# Editing a nanobody against a Nocardiaceae DUF7683 domain-containing protein

The starting design is a 116-residue nanobody (VHH): QLQLVESGGGLVQAGGSLRLSCTASGSAKGMGWFRQGPGKEREFVAYIIWKRDRTYYADSVKGRFTISRDNAKNTLYLQMNSLKSEDTAVYYCAAQALDSSVDLVWGKGTRVTVSS

Its target is a DUF7683 domain-containing protein from Nocardiaceae, possibly a single domain of it: MNYLEAYDKKTGILVVEYPLHNVELTALKKMLGIDEGIEIYGCDVSPTQAATLGEYINKPFQVDETCDYQIGFHRE

This is the structural model for those sequences.
Amino acid sequence: MNYLEAYDKKTGILVVEYPLHNVELTALKKMLGIDEGIEIYGCDVSPTQAATLGEYINKPFQVDETCDYQIGFHRE
Amino acid sequence: QLQLVESGGGLVQAGGSLRLSCTASGSAKGMGWFRQGPGKEREFVAYIIWKRDRTYYADSVKGRFTISRDNAKNTLYLQMNSLKSEDTAVYYCAAQALDSSVDLVWGKGTRVTVSS
């Protein structure tokens, strides 16, 4: 499962993970401007890119200015 | 459950140095240090995002403390230089496990006393 991860800007501690539903890895790379051969995980996500990913989060989402964002992956 | 074992605490004179270690029983998303001084609440000291080797520091310790890691040993270090009496505290290792939880797992702590 792919996640939008939010990290506290001051401490670097992971605050929340948002599952990204109904979006494949290829589409994520295209939205983030990342070439197909480049690893996406651990890459910084801009506030504008994070807002765009909100439509793949199955609940209300607003960009939190106190956080930095990244794409993460883990199996359930 | 992820387990954390701290070591390296002790008595040191102001201006001195001390190195803390924390060994984890498994992998973590990130690891760091918090401390609790006499009559104070537990406070953030330093943190490292494990995969990216990205470090964060509380303002009170910037320039004096350095957090680092050894991936092969699952071990976190805190190098503390130019110690002050205000640094006297129990230092706790903390980590976020690789599962989907954002919760911190805590060690039992190691005591650091800085004498004048």

Numbering is sequential along each chain and follows no antibody scheme. Binder Phe34, Phe44, Tyr47 and Tyr56 surround the target loop Thr11–Ile13. Binder Lys29, Gln96 and Val102 meet target Leu14, with Gln96 hydrogen-bonding to its backbone, while binder Ile49 rests on target Tyr7. Salt bridges join binder Lys29 to target Glu17, and binder Arg52 and Arg54 to target Asp44.

All structures and outcomes here are computed predictions, untested by experiment.

## 1. p.Tyr47Leu and p.Val102Leu

This pair is computed to be highly unfavorable. Originally, binder Tyr47 covers target Gly12 and Ile13, and binder Val102 covers target Leu14 and Val15. The mutant cannot be placed reliably, and neither edit can be blamed alone.

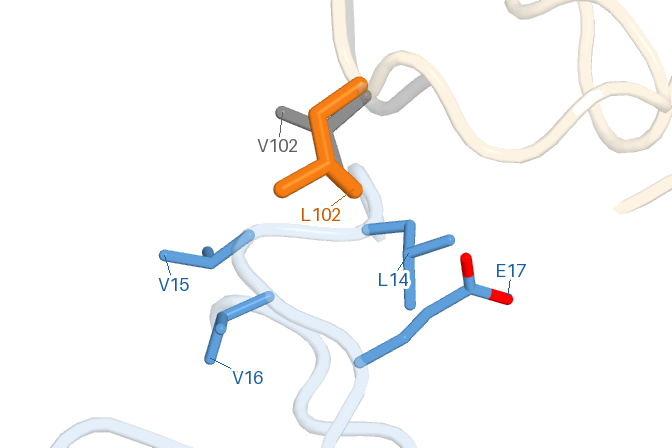
The p.Val102Leu edit, overlaid on the earlier pose near target Leu14–Glu17, with the old side chain gray, the new one orange and target residues blue. In every panel, a dashed line is a polar contact in that particular model; the text goes by what most predictions agree on, which may be fewer bonds.

## 2. p.Val102Pro

The modelled interaction gets weaker. Proline keeps valine's contact with target Leu14 but loses Val15, and binder Ile49 leaves target Tyr7. Its constrained ring may fit poorly beside the target strand.

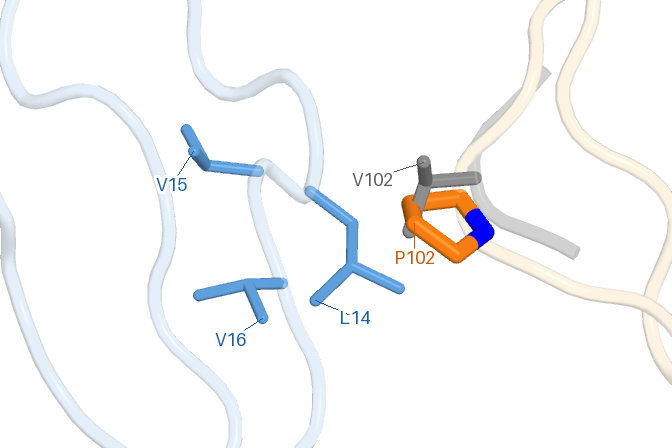
The p.Val102Pro edit beside target Leu14, Val15 and Val16.

## 3. p.Ile49Asn, p.Arg52Thr and p.Gln96Val

The mutant is far inferior by the score. The replaced residues supplied packing against target Tyr7, a salt bridge to Asp44 and a hydrogen bond to the Leu14 backbone. No trustworthy pose remains to show which matters most.

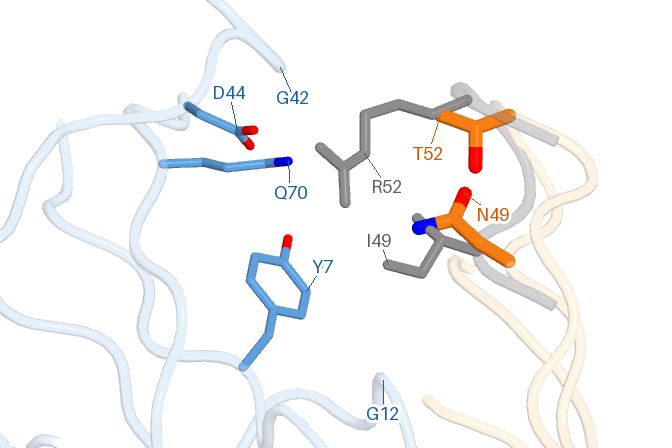
The p.Arg52Thr and p.Ile49Asn edits with target Tyr7, Asp44 and Gln70.

## 4. p.Lys29Arg

The modelled interaction is essentially unchanged. Arginine retains lysine's contacts with target Leu14 and Glu17 and adds a salt bridge to Glu5. Two losses may offset this: binder Ile49 leaves target Tyr7, and binder Arg52 leaves target Gln70. The edit is not kept.

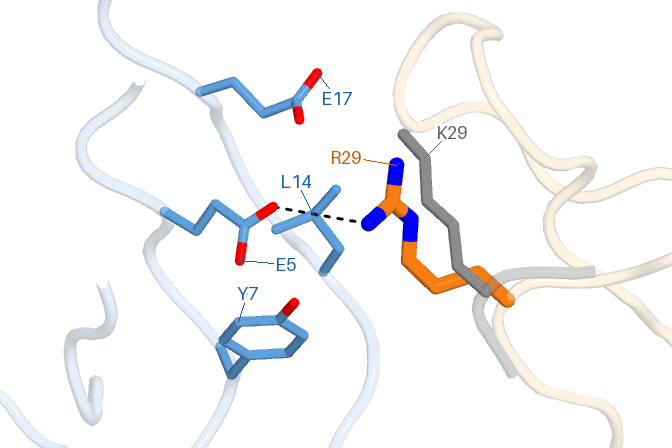
The p.Lys29Arg edit among target Glu5, Tyr7, Leu14 and Glu17.

## 5. p.Ser100Thr and p.Val102Pro

Together these are computed to be unfavorable. Binder residue 100 only grazes the target either way. Proline now holds target Val15 but loses Leu14, again covering less than valine, and binder Ile49 slips off target Tyr7.

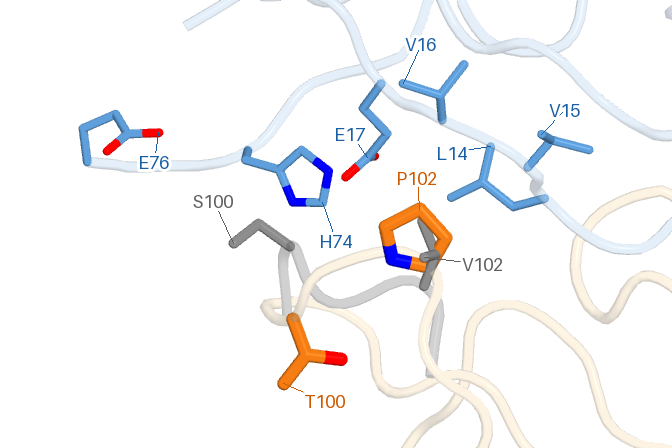
The p.Val102Pro and p.Ser100Thr edits near target Leu14–Glu17 and His74.

## 6. p.Ile49Leu and p.Gln96Met

The modelled interaction gets much weaker, and no dependable pose emerges. Methionine lacks glutamine's amide, so losing the bond to the target Leu14 backbone is a plausible cause, although the edit beside target Tyr7 could contribute. The start remains the working design.

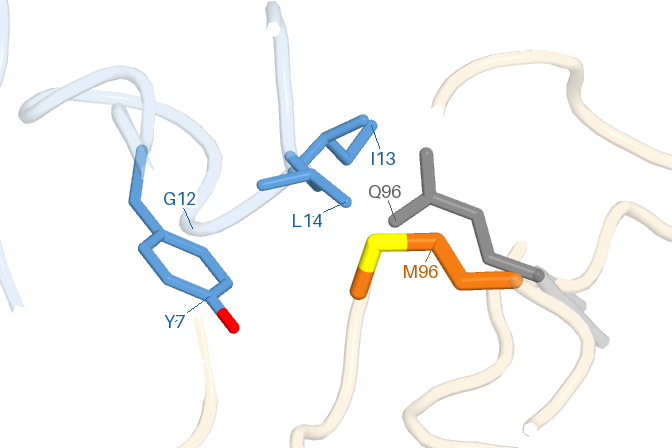
The p.Gln96Met edit near target Ile13 and Leu14.

## 7. p.Ile49Leu and p.Trp50Phe

This mutant is superior by the score and becomes the working design. Leucine rests on target Tyr7 as isoleucine did, and neither aromatic at binder position 50 makes lasting target contact. Binder Gln96 gains target Ile13 and binder Val102 gains target Val16, while binder Lys29 loses its salt bridge. The benefit may be indirect and cannot be assigned to one edit, but leucine's acceptance points to methionine as the problem in mutant 6.

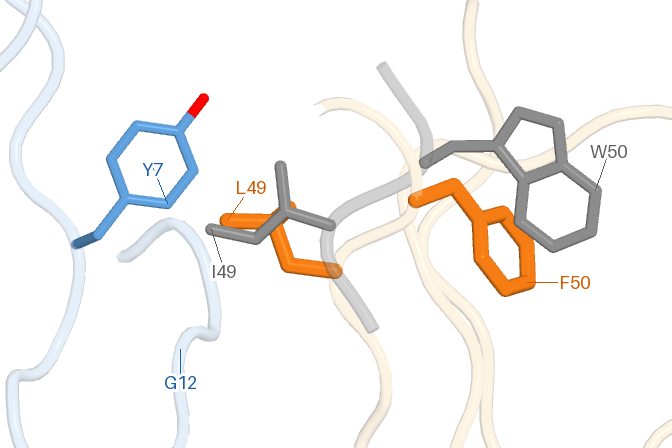
The p.Ile49Leu and p.Trp50Phe edits with target Tyr7 and Gly12.

## 8. p.Leu49Ile, p.Tyr56Leu and p.Val102Ile

The combination is computed to be unfavorable. Binder Leu56 still covers target Lys10–Gly12, Ile49 adds target Gly12, and Ile102 trades target Val16 for Glu17. Despite further gains elsewhere, binder Tyr47 loses target Gly12, and binder Gln96 stops packing against target Ile13 and Leu14, suggesting a looser grip on the loop.

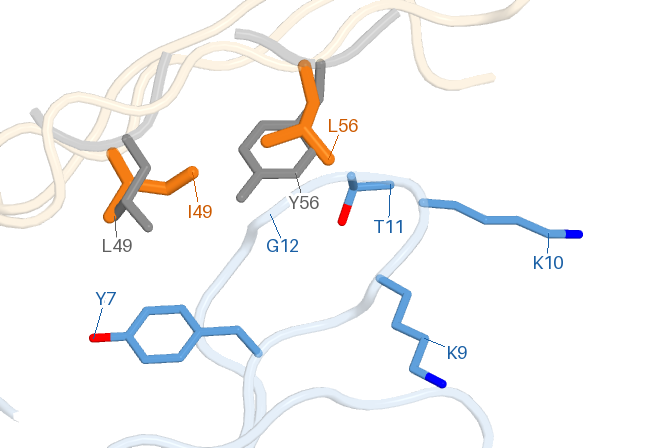
The p.Tyr56Leu and p.Leu49Ile edits beside target Tyr7 and Lys9–Gly12.

## 9. p.Tyr56Asp

By the score, this mutant is far inferior. Tyrosine lay across target Lys10, Thr11 and Gly12, whereas aspartate yields no credible placement. A small charged group probably cannot replace the broad ring, even with target lysines nearby.

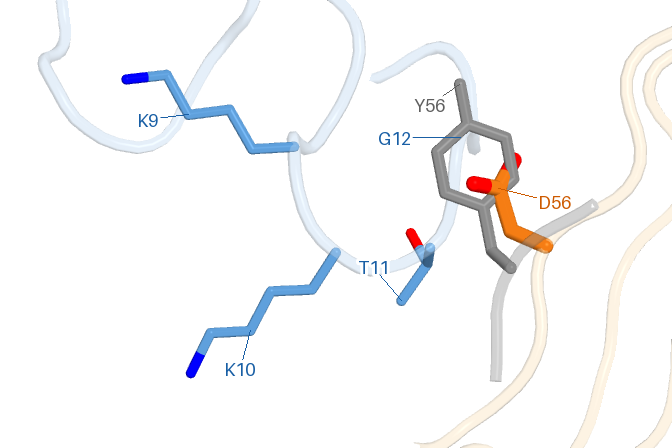
The p.Tyr56Asp edit at target Lys9–Gly12.

## 10. p.Tyr47Glu

The modelled interaction gets far weaker. The ring that covered target Gly12 and Ile13 is gone, and the pose becomes uncertain. Burying a carboxylate against this nonpolar patch is likely costly.

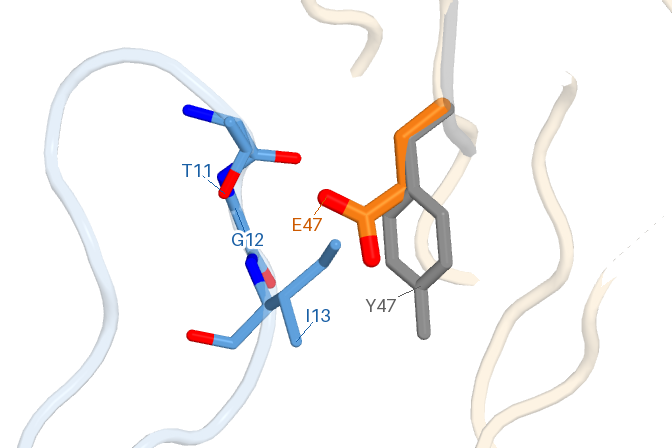
The p.Tyr47Glu edit, overlaid on the earlier pose beside target Thr11–Ile13.

## 11. p.Val102Leu

This edit is computed to be about neutral and is not kept. Leucine holds target Leu14 and Val16 but loses Val15, while binder Arg54 pairs with target Asp44 and binder Leu104 reaches target Ile13. This tolerance suggests that mutant 1 suffered mainly from losing binder Tyr47.

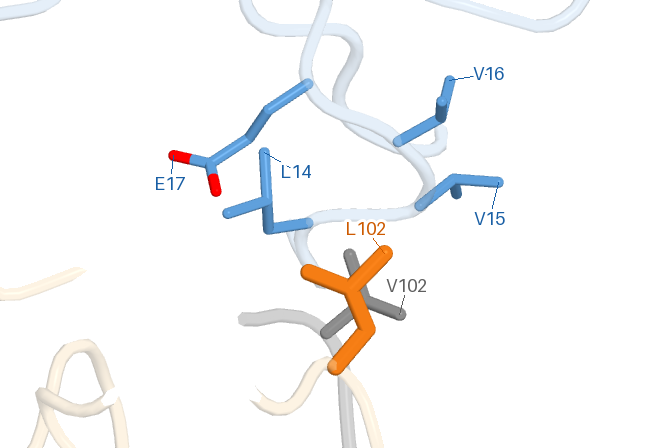
The p.Val102Leu edit along target Leu14–Glu17.

## 12. p.Lys29Arg and p.Gln96Asp

The pair is computed to be strongly unfavorable. Both original residues touched target Leu14, and the mutant has no reliable pose. Since arginine alone was neutral earlier, suspicion falls on aspartate, which is shorter than glutamine and cannot donate a side-chain hydrogen bond.

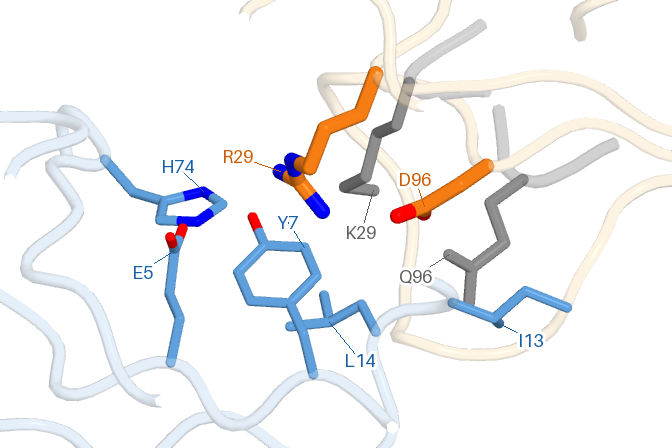
The p.Gln96Asp and p.Lys29Arg edits with target Glu5, Tyr7, Ile13 and Leu14.

## 13. p.Arg52Gln

The modelled interaction gets stronger, and the edit joins the working design. Glutamine gives up the salt bridge to target Asp44 but hydrogen-bonds to target Gln70, while binder Arg54 pairs with Asp44. Binder Leu49 and Lys51 gain target Gly12 and Tyr41 respectively, though binder Gln96 loses target Ile13. Engaging both polar partners may explain the gain.

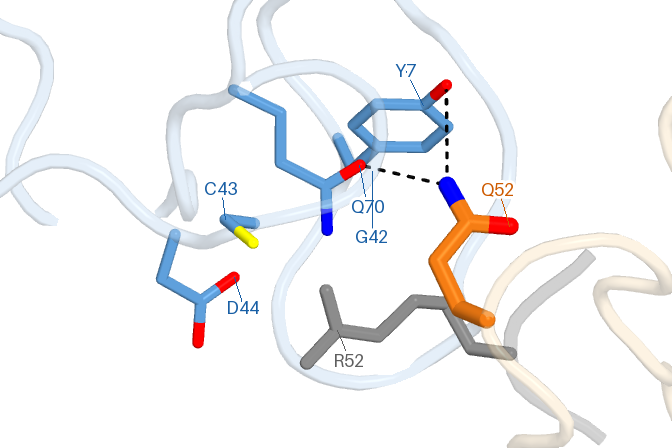
The p.Arg52Gln edit near target Gly42, Asp44 and Gln70.

## 14. p.Ser100Thr

The mutant is roughly level by the score, so serine stays. Serine only brushes target Glu17 and threonine makes no persistent contact, consistent with a peripheral position.

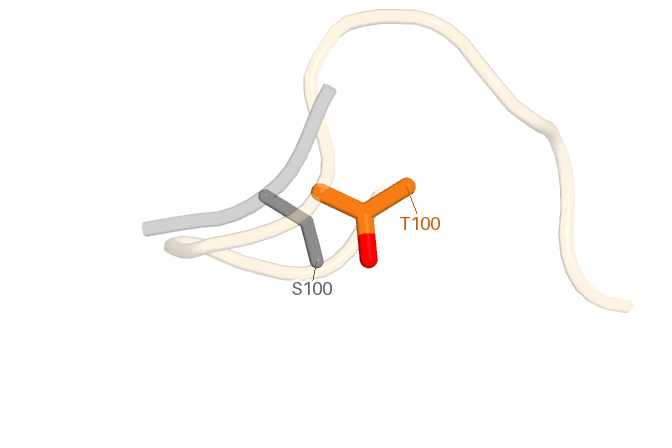
The p.Ser100Thr edit, with no target residue close enough to draw.

## 15. p.Lys29Arg

On the current working design, the modelled interaction holds about steady. Lysine touched only target Leu14, while arginine adds salt bridges to target Glu5 and Glu17, plus packing and a hydrogen bond with Tyr7. These contacts do not explain the lack of gain. Lysine stays.

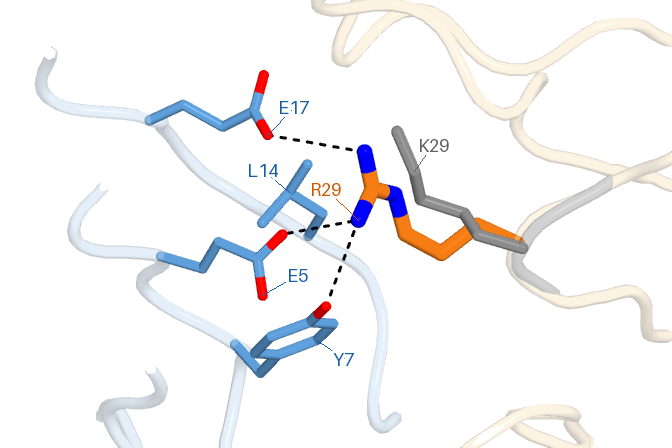
The p.Lys29Arg edit with target Glu5, Tyr7, Leu14 and Glu17.

## 16. p.Tyr47Gln, p.Tyr56Ile and p.Leu104Tyr

These edits are computed to be very unfavorable. The two original tyrosines covered target Thr11–Ile13, whereas binder Leu104 scarcely reached Ile13. No convincing pose survives. Removing both rings is a likely cause, though no edit is isolated.

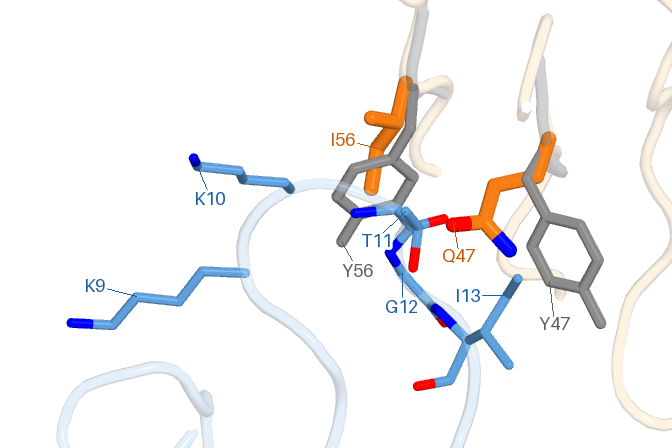
The p.Tyr56Ile and p.Tyr47Gln edits, overlaid on the earlier pose at target Lys9–Ile13.

## 17. p.Lys29Arg, p.Lys51Asn and p.Gln52Lys

The trio is computed to be favorable, and all three edits carry forward. Binder Arg29 repeats its contacts from mutant 15. Binder residue 51 exchanges packing on target Tyr41 for a hydrogen bond to target Gln70, previously made by binder Gln52. The new Lys52 still lies against target Gln70, bonds to the Gly42 backbone and pairs with Asp44. Binder Arg54 loses that bridge, and binder Leu49 leaves target Gly12. The rearranged polar network probably helps, but individual credit is unclear.

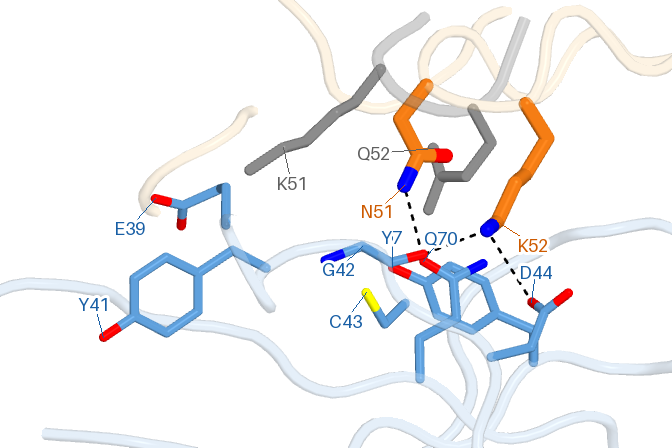
The p.Gln52Lys and p.Lys51Asn edits among target Tyr41, Gly42, Asp44 and Gln70.

## 18. p.Tyr56Asn

This mutant is inferior by the score. Asparagine hydrogen-bonds to the backbone of target Lys9 and Lys10 and keeps contact with Lys10 and Thr11, but loses Gly12. The new bonds apparently cannot make up for the ring's packing, and tyrosine stays.

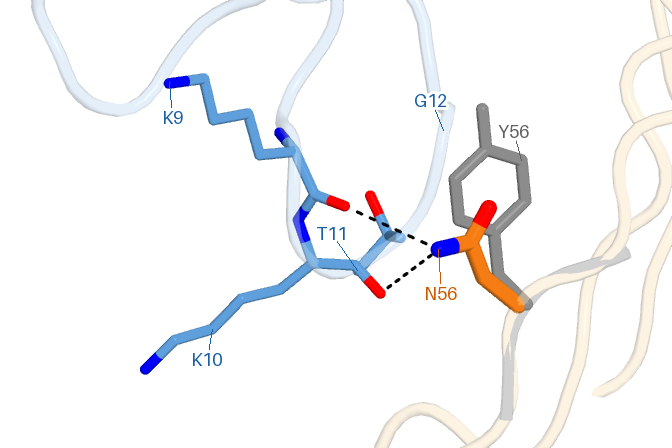
The p.Tyr56Asn edit beside target Lys9–Gly12.

## The final design

Mutant 17 is the best overall: QLQLVESGGGLVQAGGSLRLSCTASGSARGMGWFRQGPGKEREFVAYILFNKDRTYYADSVKGRFTISRDNAKNTLYLQMNSLKSEDTAVYYCAAQALDSSVDLVWGKGTRVTVSS

Relative to the start, it carries p.Lys29Arg, p.Ile49Leu, p.Trp50Phe, p.Lys51Asn and p.Arg52Lys. It is far superior by the score, and its interface is predicted with confidence.

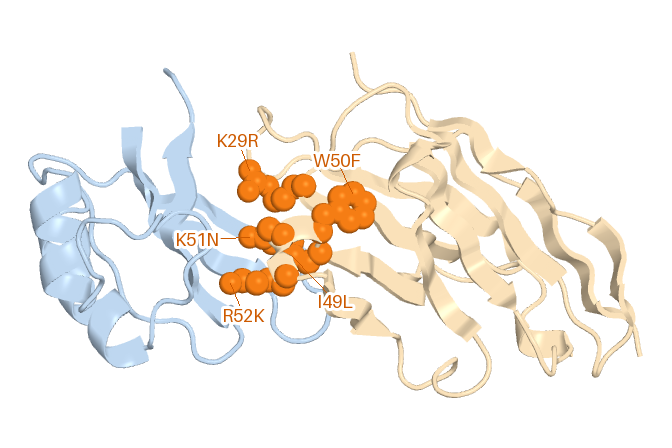
The final complex, with the target pale blue, the binder pale orange and side chains that differ from the start as orange spheres.

## What this target wants

The predictions favor aromatic cover over the target's Lys10–Ile13 loop. Binder Tyr47 and Tyr56 provide it alongside the untested Phe34 and Phe44, and every mutant replacing either tyrosine fares worse. Around target Leu14–Val16, they favor binder Gln96 for its backbone hydrogen bond, and valine or leucine at binder position 102.

Toward target Gly42, Asp44 and Gln70, the favored designs combine hydrogen bonding with a positive charge, through binder Gln52 with Arg54, or Asn51 with Lys52. Binder Leu49 covers target Tyr7, and binder Arg29 reaches target Glu5 and Glu17, but each improves the prediction only in company with other edits.

The predictions argue against acidic residues at binder positions 47 and 56, proline at 102 and, less certainly, replacing Gln96, which is never edited alone. Extra polar contacts do not by themselves ensure stronger predicted binding.